# Substitutions in a minibinder designed against PqqD

The target is coenzyme PQQ synthesis protein D (PqqD) from Actinomycetes.

Target sequence: MKLRTTDITWREIDGDLIILDLTSSTYLTANASGAVLMKELTEERSSQELAQALVDAFGIDHDQAESDVRHFVQALNDSGLLETRNTA

Starting minibinder: NNEDEGLSEEEKTERRLDRFIKFRRKQRKALNPVLKKMEKKGIKDQKFIRKILSALGFGPLNAVPDGKEKEVFKKYKKKVKKALKEVEKHKN

All structures and binding outcomes here were computed from models of the interface, not measured.

## Round 1: A63->R

Binder A63, in the strand, packed against target L28. The predicted consequence of A63->R was preserved binding, so the starting design remained the reference. Arginine lay against target T26 instead, apparently an even trade.

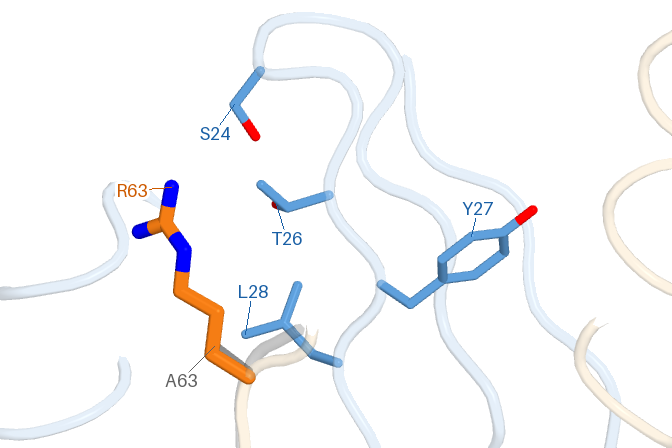
A63->R with target S24, T26, Y27 and L28, showing the old side chain in gray, the new one in orange and the target in blue. In every panel, a dashed line is a polar contact in that particular model; the description keeps to bonds found in a majority of the models.

## Round 2: L61->K

Binder L61, also in the strand, sat against target L28, F72, A75 and L76. With L61->K, predicted binding went down, and leucine stayed. Lysine found no stable contact, and binder F20 and R24 lost interactions with target T29. A charged side chain probably suited this hydrophobic patch poorly.

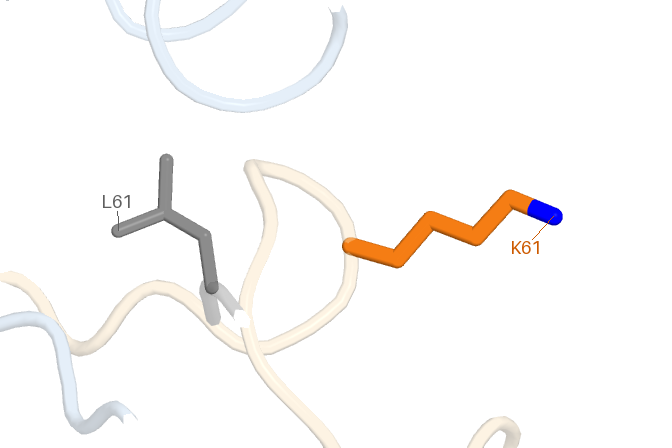
L61->K, with the old binder overlaid on the new pose.

## Round 3: R24->T

In the binder's first helix, R24 formed a salt bridge with target D16, packed against I18 and T29, and hydrogen-bonded to T29. According to the prediction, R24->T made the binder worse at holding the target, and it was dropped. Threonine kept only the I18 contact, probably being too short to reach the others.

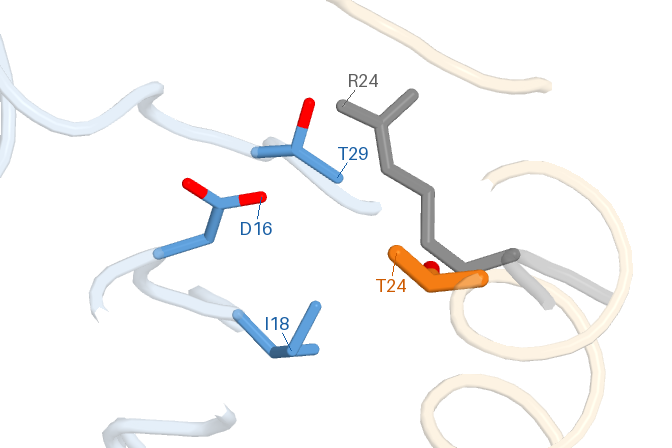
R24->T with target D16, I18 and T29.

## Round 4: R24->A

This substitution cut the same binder arginine, which touched target D16, I18 and T29, back to a methyl group. Introduced into the reference, R24->A produced a large loss in predicted binding and was discarded. The complex could not be modelled reliably, so there were no contacts to interpret. Together with threonine, it suggested that this position needed reach.

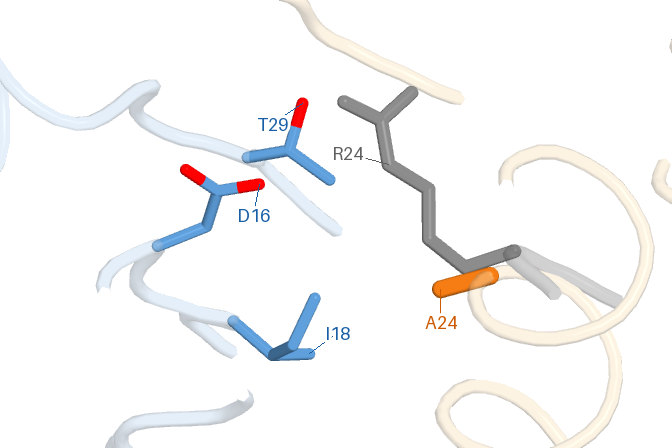
R24->A with target D16, I18 and T29.

## Round 5: R50->N

Binder R50, in the second helix, rested against target Q64 and formed a salt bridge with D68. R50->N left predicted binding about the same, and the reference stood. Asparagine made no lasting contact, so the arginine's interactions seemed to contribute little.

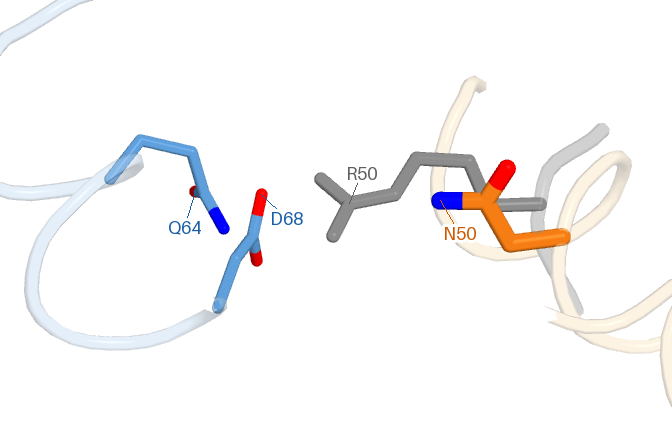
R50->N with target Q64 and D68.

## Round 6: N62->Y

Binder N62, in the strand, paired backbone to backbone with target T29 and also hydrogen-bonded to it through its side chain. With N62->Y, predicted binding went up, and this became the reference. Tyrosine kept only the backbone pairing, and binder R24 lost its salt bridge to target D16. The contacts did not explain the gain, although tyrosine's greater preference for strands may have helped.

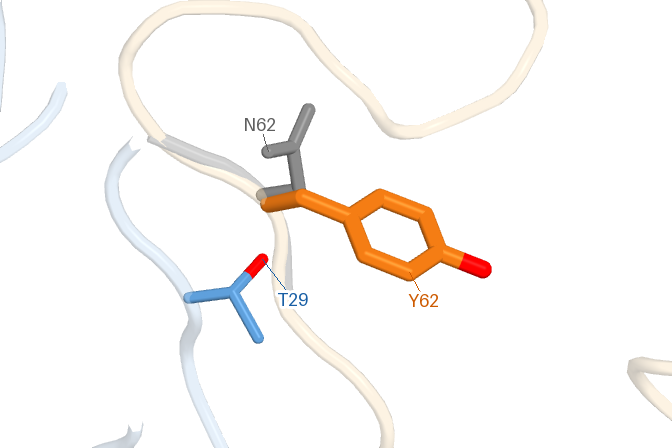
N62->Y with target T29.

## Round 7: L17->D

Binder L17, in the first helix, packed against target R11 and L20. The prediction had L17->D holding the target far less well, so leucine stayed. Aspartate formed a salt bridge with target R11 and a backbone hydrogen bond to Y27. However, binder D18 lost its own bridge to R11, and binder T13 and R16 lost packing. The new polar bonds apparently could not replace the hydrophobic contact.

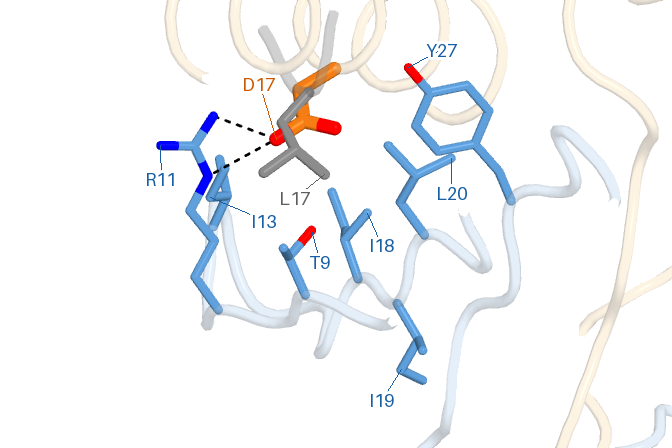
L17->D with target residues including R11, I18, L20 and Y27.

## Round 8: L61->V

Binder L61 still covered target L28, F72, A75 and L76. Placed in the reference, L61->V produced a large drop in predicted binding and was rejected. Valine kept the other contacts but missed L76, while binder D18, I21 and R24 each lost an interaction. The shorter side chain may have underfilled the patch and shifted the first helix.

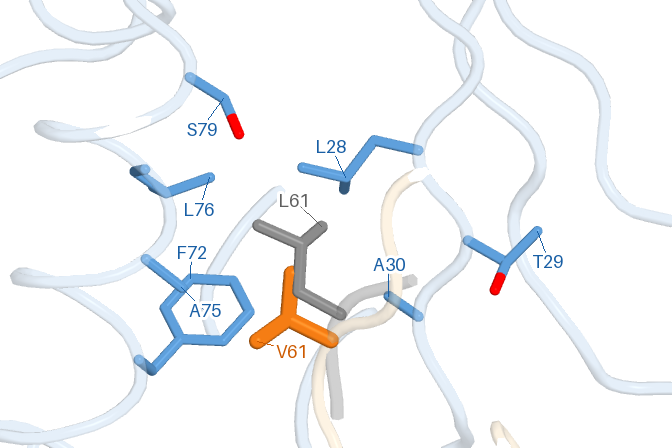
L61->V with target residues including L28, F72, A75 and L76.

## Round 9: P65->K and D66->E

Binder P65, at the strand's end, only grazed target S25 and T26. Binder D66, in the following loop, paired with the backbone of target S25, packed against S25 and Y27, and hydrogen-bonded to Y27. The predicted consequence of P65->K with D66->E was stronger binding, and both entered the reference.

K65 hydrogen-bonded to the backbone of target S24, E66 kept the aspartate's contacts, and binder L17 gained packing against target I18. The new bond or the removal of proline from a strand could have helped, but neither substitution was tested alone.

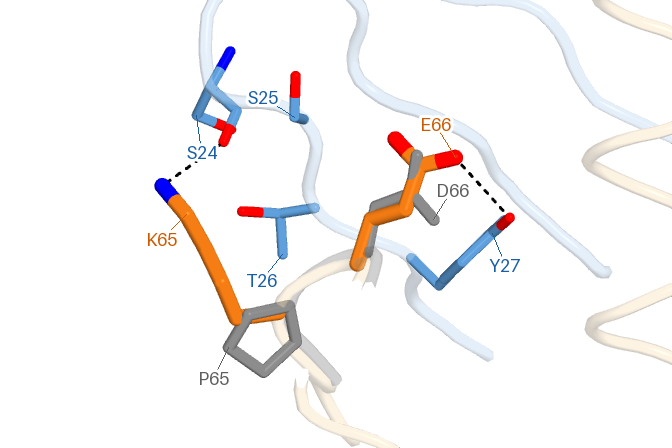
P65->K and D66->E with target S24, S25, T26 and Y27.

## Round 10: P60->L

Binder P60, in the loop before the strand, made a backbone hydrogen bond with target N31 and packed against F72. With P60->L, predicted binding moved neither way, and proline stayed. Leucine touched target S33, D68 and F72, while binder G59 took over the backbone pairing with N31. Either nonpolar side chain seemed adequate beside F72.

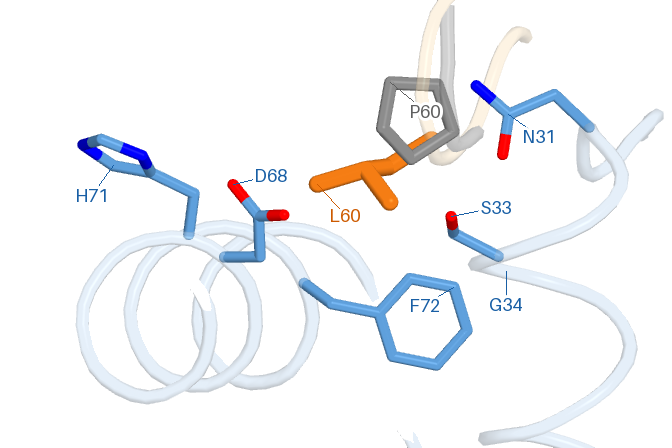
P60->L with target residues including N31, S33, D68 and F72.

## Round 11: T13->V

Binder T13, in the first helix, leaned on target T9. According to the prediction, T13->V made the binder no better or worse at holding the target, and it was not adopted. Similarly shaped valine kept the contact, suggesting that the hydroxyl mattered little.

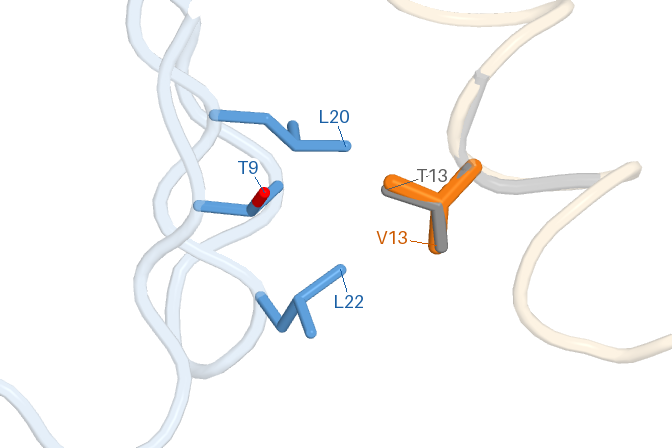
T13->V with target T9, L20 and L22.

## Round 12: L61->W

Binder L61 again started against target L28, F72, A75 and L76. Introduced into the reference, L61->W lowered predicted binding and was dropped. Tryptophan kept those contacts, reached target I19, A30, M38, S79 and L81, and hydrogen-bonded to S79. Yet binder P60 came off target F72, and binder R24 lost its hydrogen bond to T29. The bulky ring probably disturbed the surrounding fit, so the extra contacts did not pay.

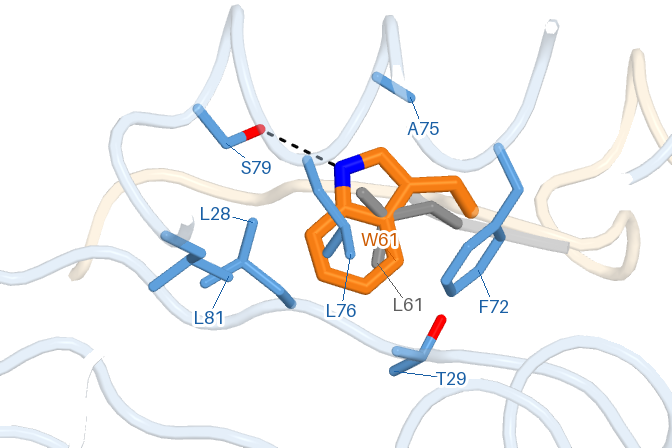
L61->W with target residues including L28, F72, L76, S79 and L81.

## Round 13: R16->K and E69->Q

Binder R16, in the first helix, packed against target L20 and Y27 and made a backbone hydrogen bond to Y27, which binder E69 in the third helix only brushed. R16->K with E69->Q weakened predicted binding, and neither was kept. K16 retained the packing without the hydrogen bond, Q69 remained peripheral, and binder L17 and I21 each lost a contact. The missing bond was a plausible cause, though making both substitutions together left that unresolved.

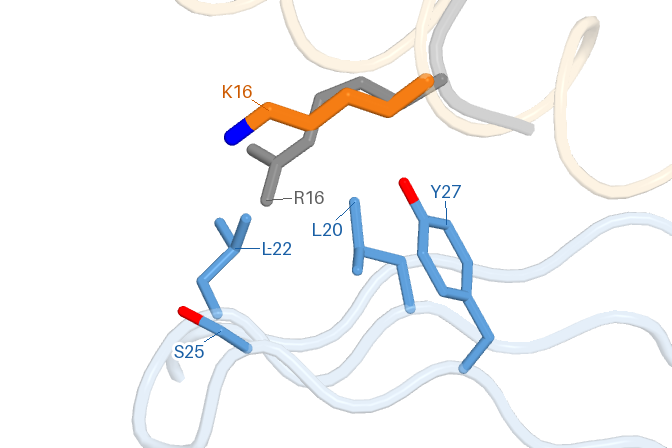
R16->K with target L20, L22, S25 and Y27.

## Round 14: R50->E and Y62->V

Binder R50 formed a salt bridge with target D68, and binder Y62 paired with the backbone of target T29. With R50->E and Y62->V, predicted binding went down, leaving the reference unchanged. E50 had no persistent contact, V62 kept the pairing, and binder R24 and R28 gained salt bridges to target D16. Since asparagine had been tolerated at 50, the lost bridge alone seemed an unlikely cause. Repulsion from D68, removal of the tyrosine, or both could have been responsible.

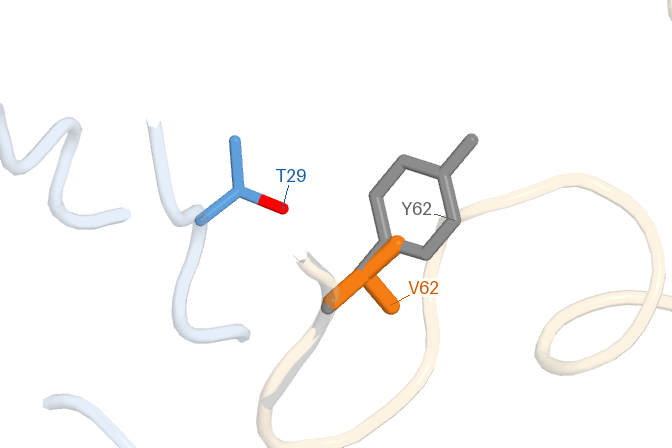
Y62->V with target T29.

## Round 15: F58->Y

Binder F58, in the loop before the strand, made only glancing contact with target N31. The prediction had F58->Y holding the target about equally well, so phenylalanine stayed. Y58 made a backbone hydrogen bond to N31, which apparently added little.

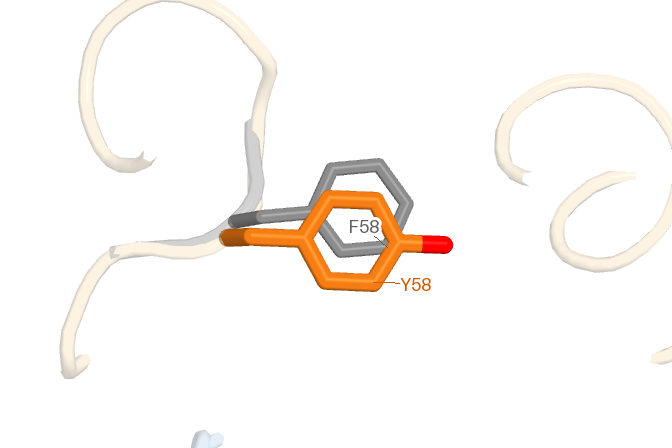
F58->Y, with no target residue near enough to be drawn.

## Round 16: L17->N

Binder L17 now packed against target I18 and L20. Placed in the reference, L17->N produced a loss in predicted binding and was set aside. Asparagine hydrogen-bonded to target Y27 but gave up the packing, and binder T13 and R16 lost theirs too. As with aspartate, a polar group seemed a poor partner for this hydrophobic surface, even without a charge.

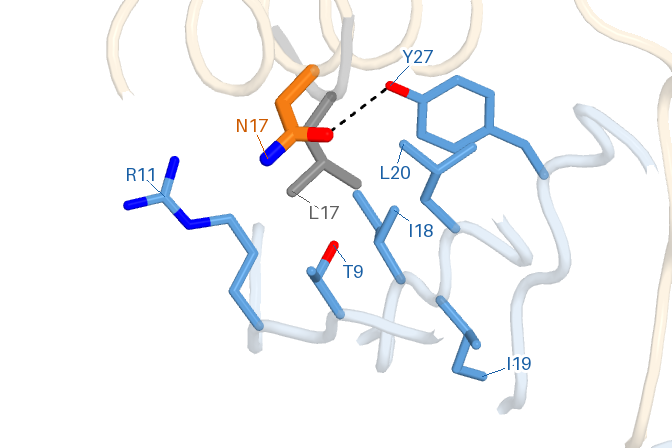
L17->N with target residues including I18, L20 and Y27.

## Round 17: T13->I

Binder T13 still rested on target T9. The predicted consequence of T13->I was unchanged binding, and threonine stayed. Isoleucine touched target L22 instead, and binder I21 lost contact with target R11. Like valine, it pointed to a tolerant position.

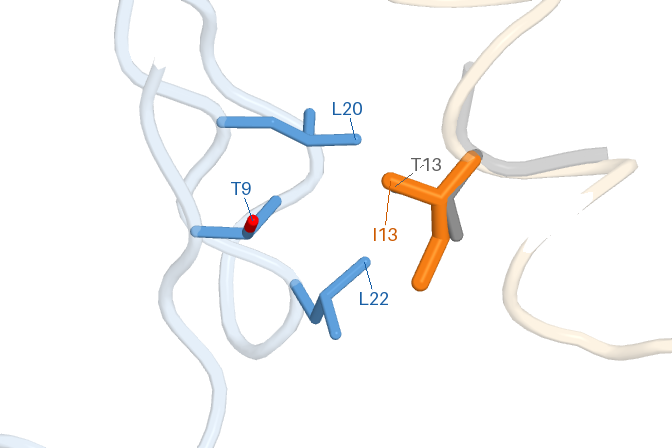
T13->I with target T9, L20 and L22.

## Round 18: P60->G

Binder P60 lay against target F72 and paired with the backbone of N31. With P60->G, predicted binding fell, and proline was retained. Glycine only skimmed target T29, A30 and N31, and binder G59 lost its bond to N31. New salt bridges from binder R25 and R28 to target D14 and D16 did not compensate. Unlike leucine, glycine offered nothing to F72 and probably loosened the loop.

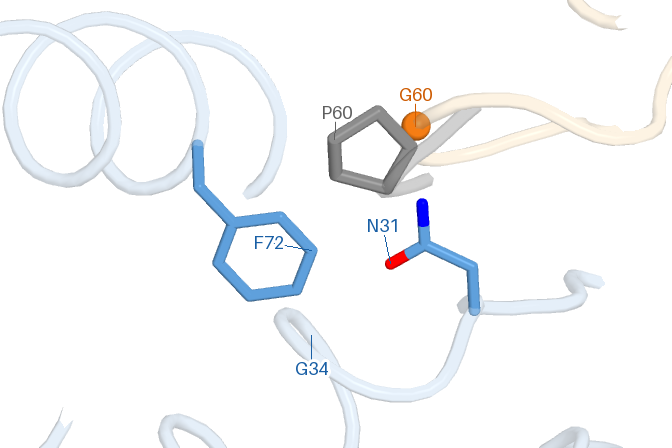
P60->G with target N31, G34 and F72.

## Round 19: F20->W and R24->Q

In the first helix, binder F20 packed against target I18, Y27 and T29, while binder R24 touched and hydrogen-bonded to T29. According to the prediction, F20->W with R24->Q made the binder worse at holding the target, and neither was kept.

Q24 preserved the arginine's contacts. W20 swapped packing on target T29 for L28 and hydrogen-bonded to both, while binder R16 lost packing against target Y27. Crowding by the larger ring or loss of the positive charge could have been responsible.

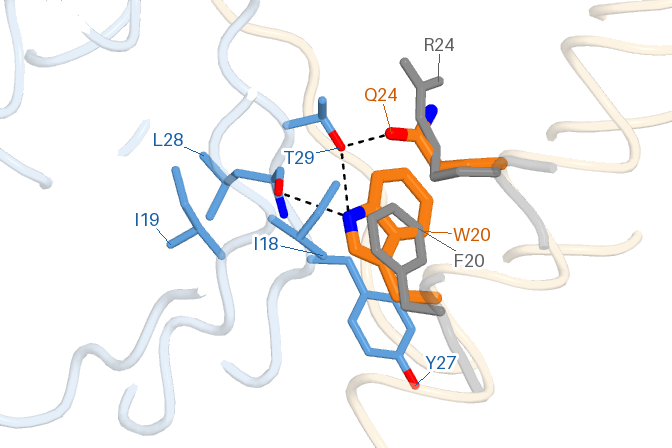
F20->W and R24->Q with target I18, I19, Y27, L28 and T29.

## The best design

The best design was the reference from round 9, carrying N62->Y, P65->K and D66->E. It was predicted to bind far better than the start, with a confidently modelled interface.

Final sequence: NNEDEGLSEEEKTERRLDRFIKFRRKQRKALNPVLKKMEKKGIKDQKFIRKILSALGFGPLYAVKEGKEKEVFKKYKKKVKKALKEVEKHKN

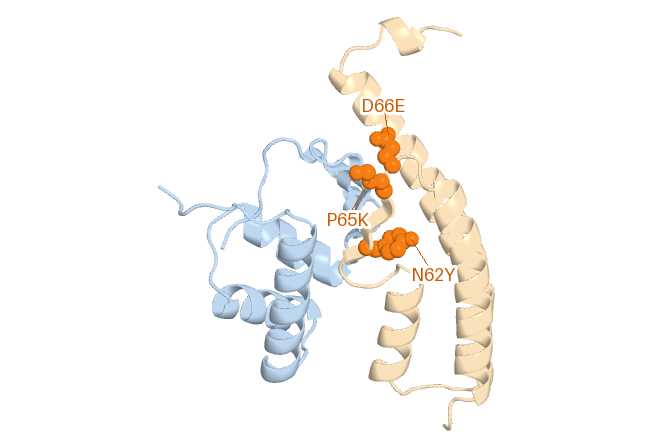
The whole final complex, with the target in pale blue, the binder in pale orange and the substituted side chains as orange spheres.

## What this target wants from a binder

The predictions favored a binder strand running along target S25 to T29, held by backbone hydrogen bonds from binder positions 62, 64 and 66. Tyrosine did better than asparagine at 62, and K65 with E66 did better than the original pair.

Binder 61 needed a well-fitted hydrophobic side chain against target L28, F72, A75 and L76, where leucine beat smaller, larger and charged alternatives. Beside it, proline or leucine at 60 covered F72, whereas glycine fared worse.

In the binder's first helix, the models favored leucine at 17 against target I18 and L20, and long arginine at 24 reaching T29. Binder R16 and F20 also lined this surface, but each was changed only alongside another residue. Binder positions 13, 50, 58 and 63 tolerated the single substitutions tried, without gain.

The predictions argued against polar residues at 17, short side chains at 24, and gaining extra contacts or salt bridges at the cost of the hydrophobic fit.